# Reading an antibody interface with EsaB/YukD

The target is the secretion accessory protein EsaB/YukD. Its site combines a helical face with neighboring strands and loops, and the binder is an antibody Fv made of VH and VL chains.

Target sequence: MAQDTHINVTINFKKWGGRTHDLRIPKHQPVKALLLNLVETLKMTQPNMSHCAIKVANKELLLTDDDRLTDFQITDGDIIEIL

Starting design: VH: EVQLVESGGGLVQPGGSLRLSCAASGFISDDDTSNWVRQAPGKGLEWVGEIIALYSAKTTHYAESVKGRFTISRDDSKNSLYLQMNSLKTEDTAVYYCARESLVFDWDTVGPSAEFPWGQGTTVTVSS VL: DIVMTQTPLSLSVTPGQPASISCKSSQSLLRPSGRNGLNWVLQKPGQSPQRLIYEASKRSSGVPDRFSGSGSGTDFTLKISRVEAEDVGVYYCMQDLRLTTFGQGTKLEIK

Modelled complex:
Amino acid sequence: MAQDTHINVTINFKKWGGRTHDLRIPKHQPVKALLLNLVETLKMTQPNMSHCAIKVANKELLLTDDDRLTDFQITDGDIIEIL
Amino acid sequence: EVQLVESGGGLVQPGGSLRLSCAASGFISDDDTSNWVRQAPGKGLEWVGEIIALYSAKTTHYAESVKGRFTISRDDSKNSLYLQMNSLKTEDTAVYYCARESLVFDWDTVGPSAEFPWGQGTTVTVSS
Amino acid sequence: DIVMTQTPLSLSVTPGQPASISCKSSQSLLRPSGRNGLNWVLQKPGQSPQRLIYEASKRSSGVPDRFSGSGSGTDFTLKISRVEAEDVGVYYCMQDLRLTTFGQGTKLEIK
Repeated sequence: MAQDTHINVTINFKKWGGRTHDLRIPKHQPVKALLLNLVETLKMTQPNMSHCAIKVANKELLLTDDDRLTDFQITDGDIIEIL
Repeated sequence: EVQLVESGGGLVQPGGSLRLSCAASGFISDDDTSNWVRQAPGKGLEWVGEIIALYSAKTTHYAESVKGRFTISRDDSKNSLYLQMNSLKTEDTAVYYCARESLVFDWDTVGPSAEFPWGQGTTVTVSS
Repeated sequence: DIVMTQTPLSLSVTPGQPASISCKSSQSLLRPSGRNGLNWVLQKPGQSPQRLIYEASKRSSGVPDRFSGSGSGTDFTLKISRVEAEDVGVYYCMQDLRLTTFGQGTKLEIK
């Protein structure tokens, strides 16, 4: 049986001047790596990448730099705010 | 090995429209950077625009010279990339190439593939 | 737009001798990740372009190891250790950090 490596989430980029996206992201990546990959690959306007944080708004969870989605109770359909 | 074939070129009057297609034979990743690049007769390479797909997000970017007139799209069910060209000008006369680069994942990083196929090109001539 | 400036614009080389092409960008091509958005592309006579080098120094699949890229930031170099007849064509540097732009091209000929 193939292992599920991705999760379907909604990510709100409003604080970076962006919009909300429905994404299928890898769940094992550190938050910093995930955001760096999105910013550099999609050529997004980027704030200071020294410290990265996300909030799982519907669950009141805060994840930072080295945190991984798999270490928290995050499921398909969760809503993430980029801080 | 992926092969790309462009089609849809031809002769068109200024102000006209054309749609170019780029069909891929072989595997194309869901995550890739797809480009249109053109070359006017006797000139160098000029980037036209791109569509980037990562994690189901898609974004497009265009050279200033074509912005508002050209639109890039992709149809993953047909493994195809399109360039819709409107309000064509004589300076749009060129050979148009498509080029597609799969994105590869290595631990926590995403980057370009070691393979970057280009098509053979299709010729667009804008002339009265 | 990021302006890419190549030197020389034309190069005539005896087979078996080395060749070197310089590319300078008007802005740094270094990403926050530390990767440079600099590529080298070759267009042989009558053919489609092909990428030789990506991320400044990595060879694309099938590219011989006599081709090497170096540099970071704004200054980049493509070197061919031993030029062969099949290497003739026009070499372009190409940045993909922002809206992609090409250098003017360097025509390599065998003398």

None of these antibodies has been made or assayed, so every structure and outcome is computed rather than measured. Numbering runs sequentially along each chain. Binder residues carry a VH or VL label, and unlabeled residues belong to the target.

At the start, CDR-H2 lies across Leu38, Thr41 and Leu42 and reaches the strand at Arg24. CDR-H3 meets Asn37, CDR-L1 meets Glu40, and both chains contact Lys43. Each design is built on the reference, the best design so far, and compared with it.

## Around Lys43 and Pro26

Is VH I52L/VL R98K predicted to give a stronger binder, a weaker binder or no change? A much weaker one. In the reference, VH Ile52 rests against Thr41, Leu42 and Lys43, while the backbone of VL Arg98 hydrogen-bonds to Lys43. The new design cannot be placed reliably on the target, so there are no new contacts to explain the loss. Both substitutions look conservative, and neither can be blamed separately.

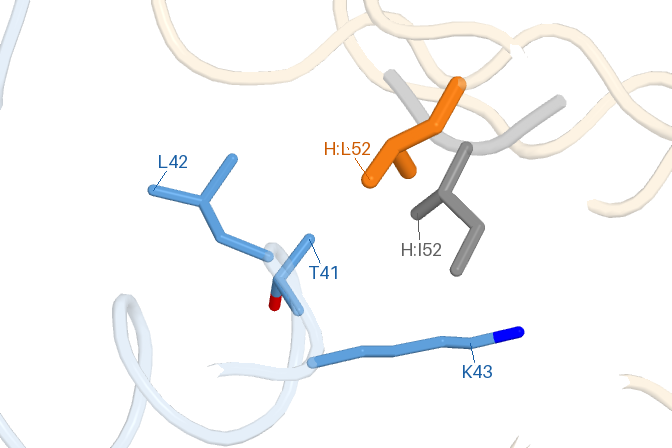
VH I52L beside Thr41, Leu42 and Lys43, with the old side chain in gray, the new one in orange and target residues in blue. Here and below, any dashes link polar atoms that lie close in one sampled model; the discussion ignores those that don't recur across predictions.

Would the VH F105E design be preferred over the reference for engaging the target? Yes, it is predicted to bind better. VH Phe105 has no lasting contact with the target, whereas the glutamate hydrogen-bonds to His6 and lies against Pro26. VH Tyr55 also gains contact with His6. This edge of the site seems to suit a side chain that readily accepts hydrogen bonds, which phenylalanine does not. The substitution is carried forward.

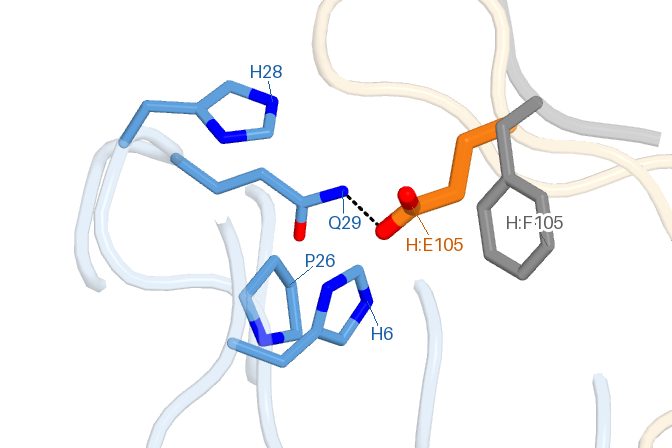
VH F105E with the target's His6, Pro26, His28 and Gln29.

Does VH Y55I weaken the modelled interaction? Yes, severely. VH Tyr55 nestles among His6, Arg24, Ile25, Pro26 and Leu38, and its backbone hydrogen-bonds to that of Arg24. Isoleucine lacks that bond and sits against Asp22, Leu23 and Arg24 as the antibody shifts. Its neighbors gain contacts along the strand, but VH Leu54 leaves Leu38 and Thr41, and VH Thr59 leaves Leu42. A short, branched side chain probably cannot hold the loop where the long aromatic one does. The tyrosine stays.

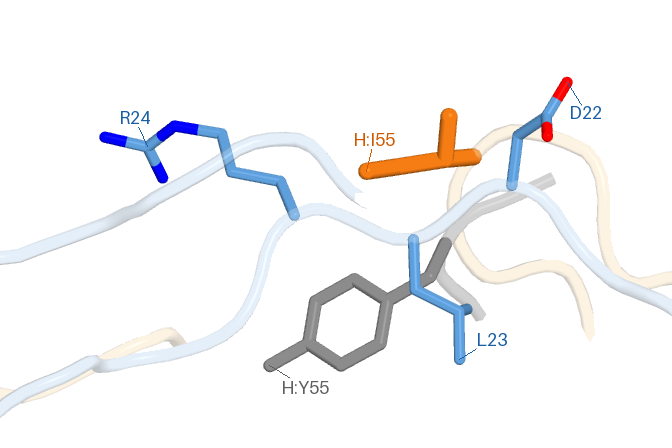
VH Y55I near Asp22, Leu23 and Arg24, with the old binder laid onto the new pose.

## CDR-H3 and CDR-L3

Does the VH T109Q/VL R98G design bind less well than the reference? No, it is predicted to bind better. VH Thr109 only grazes Gln29 and Asn37, and the glutamine only grazes Asn37. VL Gly98 keeps the arginine's hydrogen bond to Lys43, because that bond comes from the backbone and needs no side chain. These contacts do not explain the gain or show which substitution supplies it. Both enter the reference.

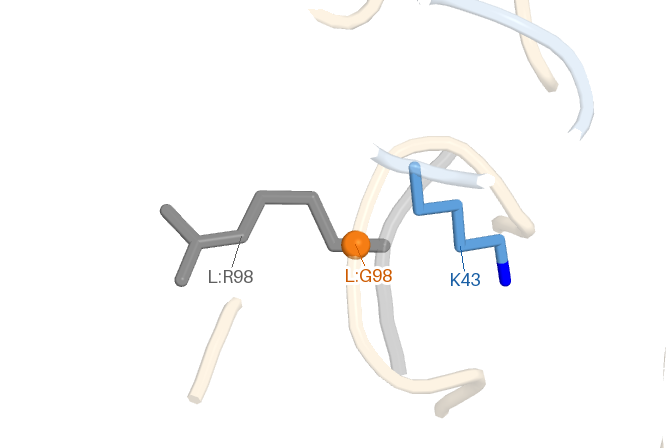
VL R98G beside the target's Lys43.

Would VH E105Y/VL L99K be expected to compromise the antibody's hold? Yes, the predicted hold loosens. In the current reference, VH Glu105 hydrogen-bonds to Gln29, while tyrosine merely brushes Pro26, Gln29 and Asn37. VL position 99 makes no consistent contact with either side chain. Among other changes, VH Tyr55 trades packing against His6 and Arg24 for Leu34 and Leu38, and VH Ala57 leaves Leu42. The lost hydrogen bond is a plausible cause, though the pairing prevents a firm assignment. Neither substitution is kept.

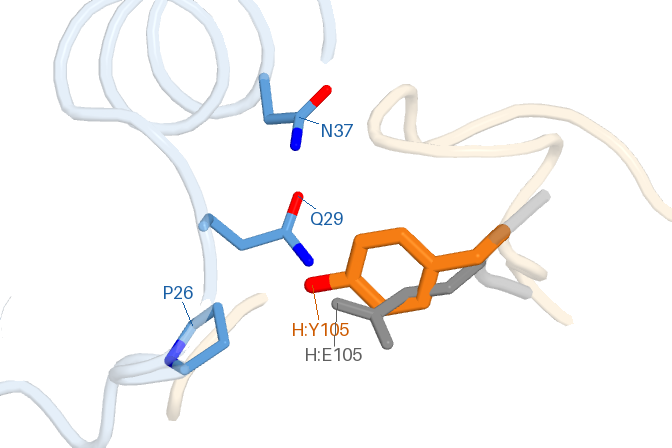
VH E105Y with the target's Pro26, Gln29 and Asn37.

## CDR-H2 and CDR-L1

Where does VH Y55T/A57F belong: stronger binder, weaker binder or no change? Weaker, by a wide predicted margin. VH Tyr55 spans His6 and Arg24 through Pro26, and also hydrogen-bonds to Gln29. Threonine instead meets Asp22 and Leu23 and bonds to the Arg24 backbone. VH Phe57 adds His21 and Met44 to the alanine's contact with Leu42, and VH Ser56 gains bonds to Asp22. However, VH Ile52 and VH Leu54 both lose Thr41, and the latter also loses Leu38. The new contacts apparently cannot repay the loss of the tyrosine and the helix packing, and the design is dropped.

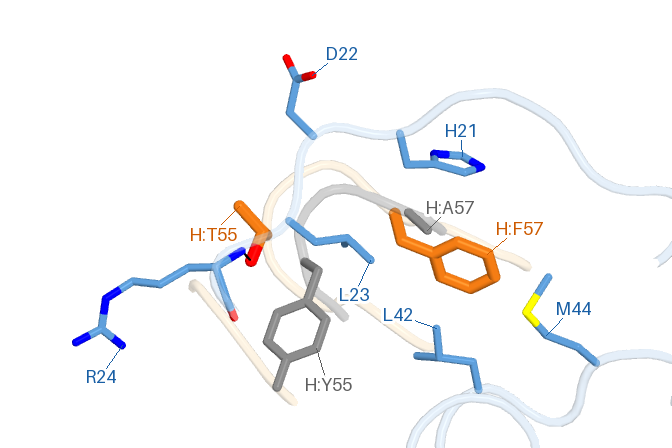
VH Y55T/A57F among His21, Asp22, Leu23, Arg24, Leu42 and Met44, with the old binder laid onto the new pose.

Would VL P32L be preferred over the reference? No, neither is predicted to bind better. VL Pro32 leans on Glu40. Leucine reaches Leu36 and Met49 and makes a backbone hydrogen bond to Glu40, consistent with its having the amide hydrogen that proline lacks. The contacts look attractive and leave the flat result unexplained. The reference is unchanged.

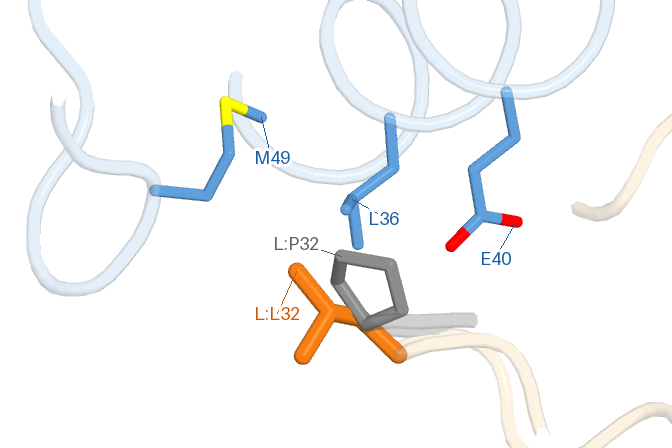
VL P32L with the target's Leu36, Glu40 and Met49.

Does VH L54S/Y55D weaken the predicted interaction? Yes, greatly. VH Leu54 covers Leu38, Thr41 and Leu42 in the reference, next to the tyrosine's patch around Pro26. With both replaced, the antibody adopts a different pose. Serine touches Leu42 and forms hydrogen bonds with Arg19 and the Leu42 backbone, while aspartate scarcely reaches Arg19. Small polar groups are probably poor replacements on this largely nonpolar surface, where burying a charge would be costly. The pair is discarded.

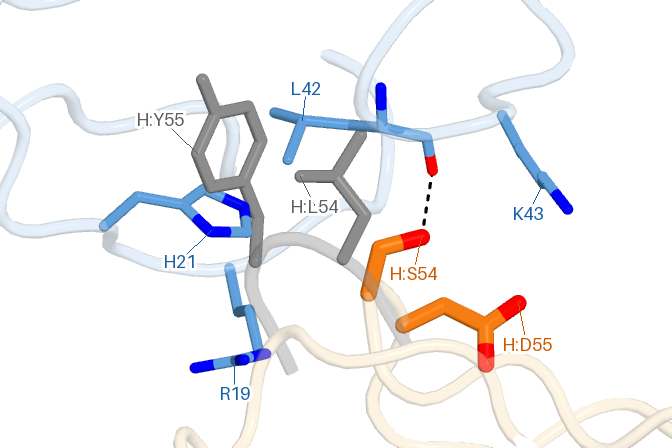
VH L54S/Y55D with Arg19, His21, Leu42 and Lys43, the old binder overlaid on the new pose.

## The loops near Lys43 and Asn37

Is the VL L97I design expected to bind less well than the reference? No, about as well. Leucine and isoleucine both make only glancing contact with Lys43, so their different branching probably matters little. A salt bridge between VL Arg35 and Glu40 disappears without an evident net cost. VL Leu97 is retained.

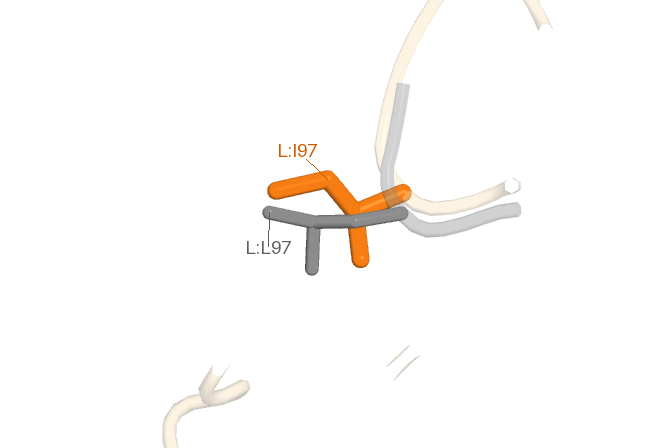
VL L97I, with no target residue close enough to be drawn.

Would VH Q109R/VL T100E compromise the hold on the target? Probably not; the modelled hold stays about the same. VH position 109 still just skims Asn37. VL Thr100 hardly reaches Lys43, whereas the glutamate forms a salt bridge with it. That lysine already pairs with VH Glu50 in the starting design, and another carboxylate may only recover the cost of shedding its water. Neither substitution is adopted.

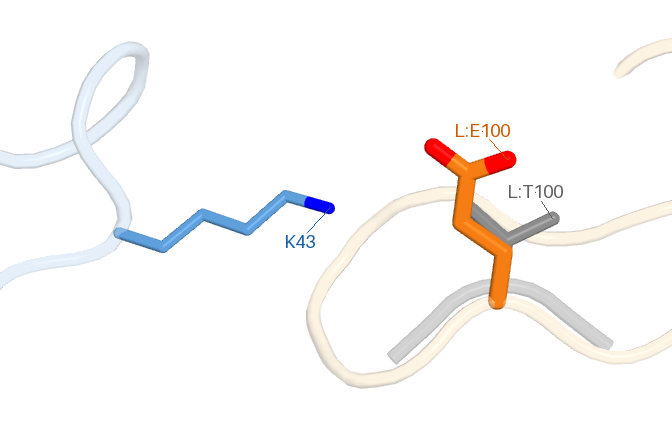
VL T100E beside the target's Lys43.

Does VH G111R/VL D96S count as stronger, weaker or unchanged in predicted binding? Essentially unchanged. Neither glycine nor arginine at VH position 111 settles against the target. VL Ser96 preserves the aspartate's backbone hydrogen bond to Lys43, which suggests that main-chain placement matters more here than negative charge. The reference stands.

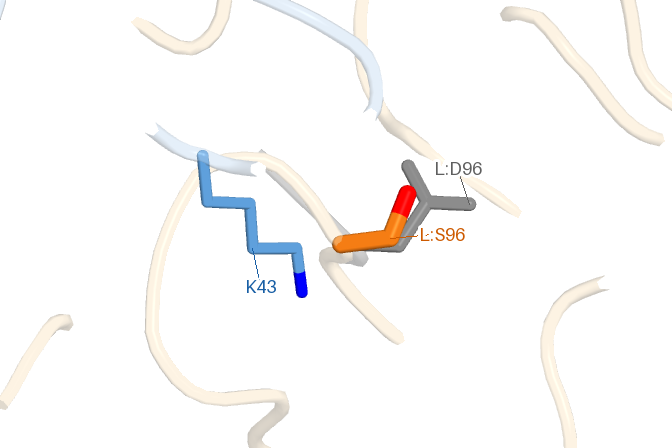
VL D96S beside the target's Lys43.

## The Gln29 and Glu40 edges

Would VH Y55F/VL S33H be favored for engaging the target? No, the reference is predicted to bind better. Phenylalanine keeps the backbone bond to Arg24 and much of the ring packing, adding Leu34 and Leu38, but it has no hydroxyl and loses the bond to Gln29. VL His33 touches Leu36 and gives up the serine's hydrogen bonds to Glu40. The VL Arg35 salt bridge and the contact of VH Ala57 with Leu42 also go. Lost polar bonds on either chain could account for the decline, and both substitutions are left behind.

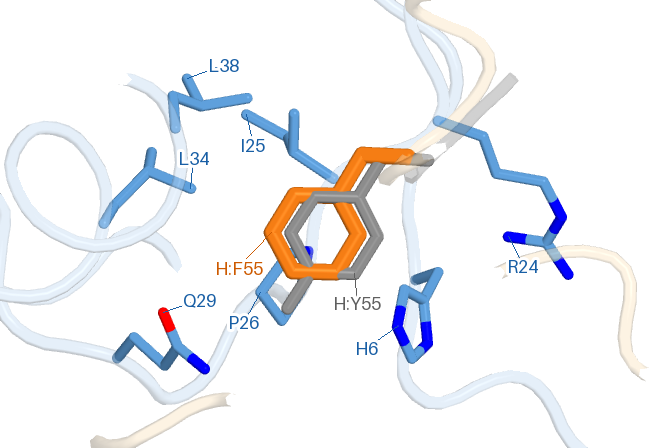
VH Y55F among the target's His6, Arg24, Ile25, Pro26, Gln29, Leu34 and Leu38.

Does VH I28T/E105L weaken the computed interaction? Yes, by a large amount. VH position 28 has no stable target contact before or after. VH Leu105 loses the glutamate's bond to Gln29 and finds no replacement. VH Trp107 picks up His28 and Gln29, but VH Tyr55 loses His6, VH Ala57 loses Leu42 and VH Asp108 loses Pro30. Together with the phenylalanine and tyrosine results, this suggests that VH position 105 favors glutamate over bulky, less polar groups, although VH I28T may contribute. The design is set aside.

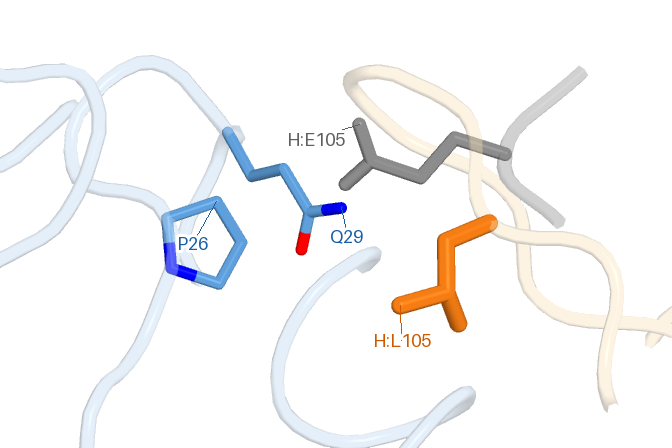
VH E105L with the target's Pro26 and Gln29.

## CDR-H2 and the first loop of each chain

Does the VH A57L/VL P32L design bind less well than the reference? No, its predicted binding improves. VH Ala57 reaches only Leu42, while leucine extends to Phe13, His21 and Leu23 as well. VL Leu32 again replaces the proline's packing against Glu40 with a backbone bond and touches Leu36. Since VL P32L alone makes little difference to this same reference, the gain probably comes from VH Leu57 filling a mostly hydrophobic patch, though the two may cooperate. Both are carried forward.

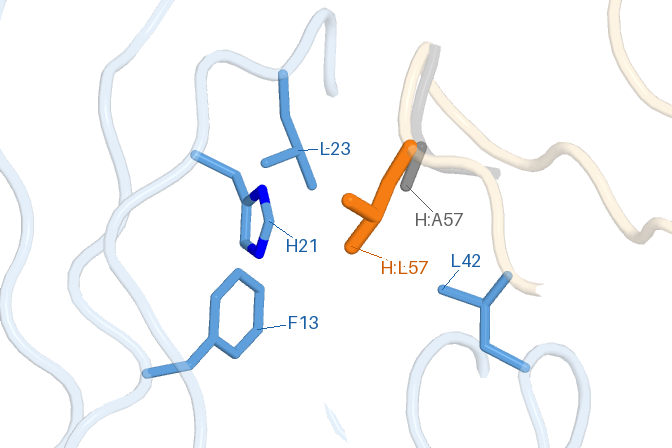
VH A57L with the target's Phe13, His21, Leu23 and Leu42.

Is VH Y55F/L57I likely to compromise the hold? Yes, the hold is predicted to weaken. VH Ile57 meets the same residues as the leucine. VH Phe55 retains the Arg24 backbone bond and gains Leu38, but loses the bond to Gln29 and the packing against His6 and Arg24. VH Glu105 gains a hydrogen bond to His6. Both designs containing VH Y55F fare worse, which points to the hydroxyl, although neither isolates it. The reference is kept.

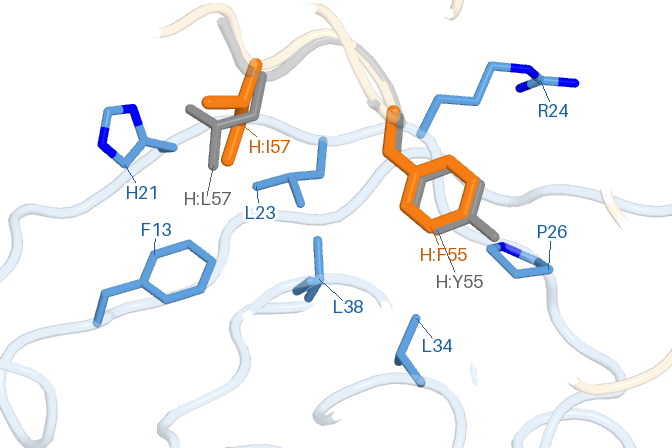
VH Y55F/L57I with the target's Phe13, His21, Leu23, Arg24, Pro26, Leu34 and Leu38.

Is VH T33V a case of stronger binding, weaker binding or no change? No appreciable change is predicted. Neither threonine nor the similarly shaped valine makes lasting contact with the target, so removing this hydroxyl probably leaves the interface undisturbed. VH Thr33 stays.

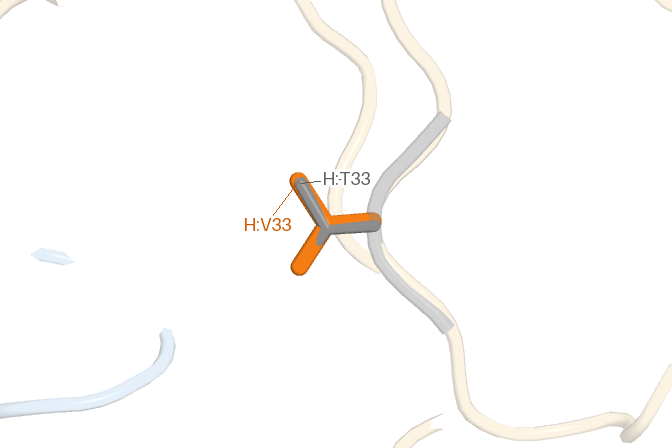
VH T33V, with no target residue near enough to be shown.

## The whole interface

The best design carries VH A57L/F105E/T109Q and VL P32L/R98G. It is predicted to bind far better than the starting design, and its interface is modelled with confidence.

Final design: VH: EVQLVESGGGLVQPGGSLRLSCAASGFISDDDTSNWVRQAPGKGLEWVGEIIALYSLKTTHYAESVKGRFTISRDDSKNSLYLQMNSLKTEDTAVYYCARESLVEDWDQVGPSAEFPWGQGTTVTVSS VL: DIVMTQTPLSLSVTPGQPASISCKSSQSLLRLSGRNGLNWVLQKPGQSPQRLIYEASKRSSGVPDRFSGSGSGTDFTLKISRVEAEDVGVYYCMQDLGLTTFGQGTKLEIK

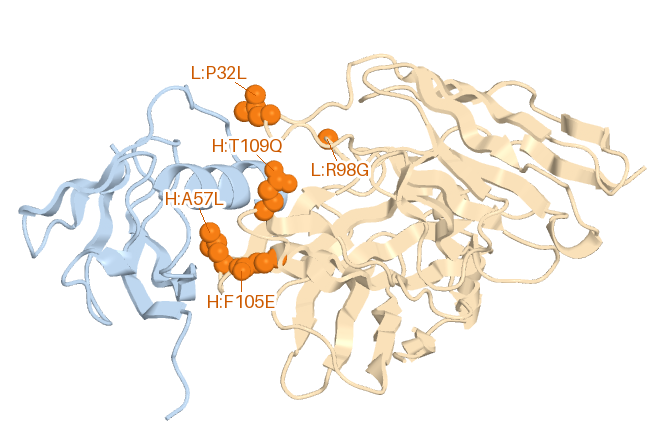
The final complex, with the target in pale blue, the binder in pale orange and side chains that differ from the start as orange spheres.

The predictions favor a hydrophobic CDR-H2 that bridges helix and strand. VH Ile52 and VH Leu54 cover the helix around Thr41 and Leu42, and a leucine at VH position 57 reaches toward Phe13 and Leu23. VH position 55 does best as tyrosine, combining ring packing near Pro26 with a backbone bond to Arg24 and a hydrogen bond to Gln29.

Around that core, they favor polar partners: glutamate at VH position 105 for His6 or Gln29, and probably a small hydrogen-bonding residue such as VL Ser33 for Glu40. The VH Glu50 salt bridge to Lys43 and the backbone bonds from VH Asp108 and VH Val110 to Asn37 are present in both the starting and final designs, though no substitution probes them. VL positions 96 and 98 engage Lys43 through the backbone and accept small side chains.

The predictions argue against small or charged replacements at VH positions 54 and 55, bulky hydrophobic residues at VH position 105, and changes that draw CDR-H2 off the helix. They also urge caution with seemingly conservative pairs such as VH I52L/VL R98K, and show no clear reward for another salt bridge to Lys43.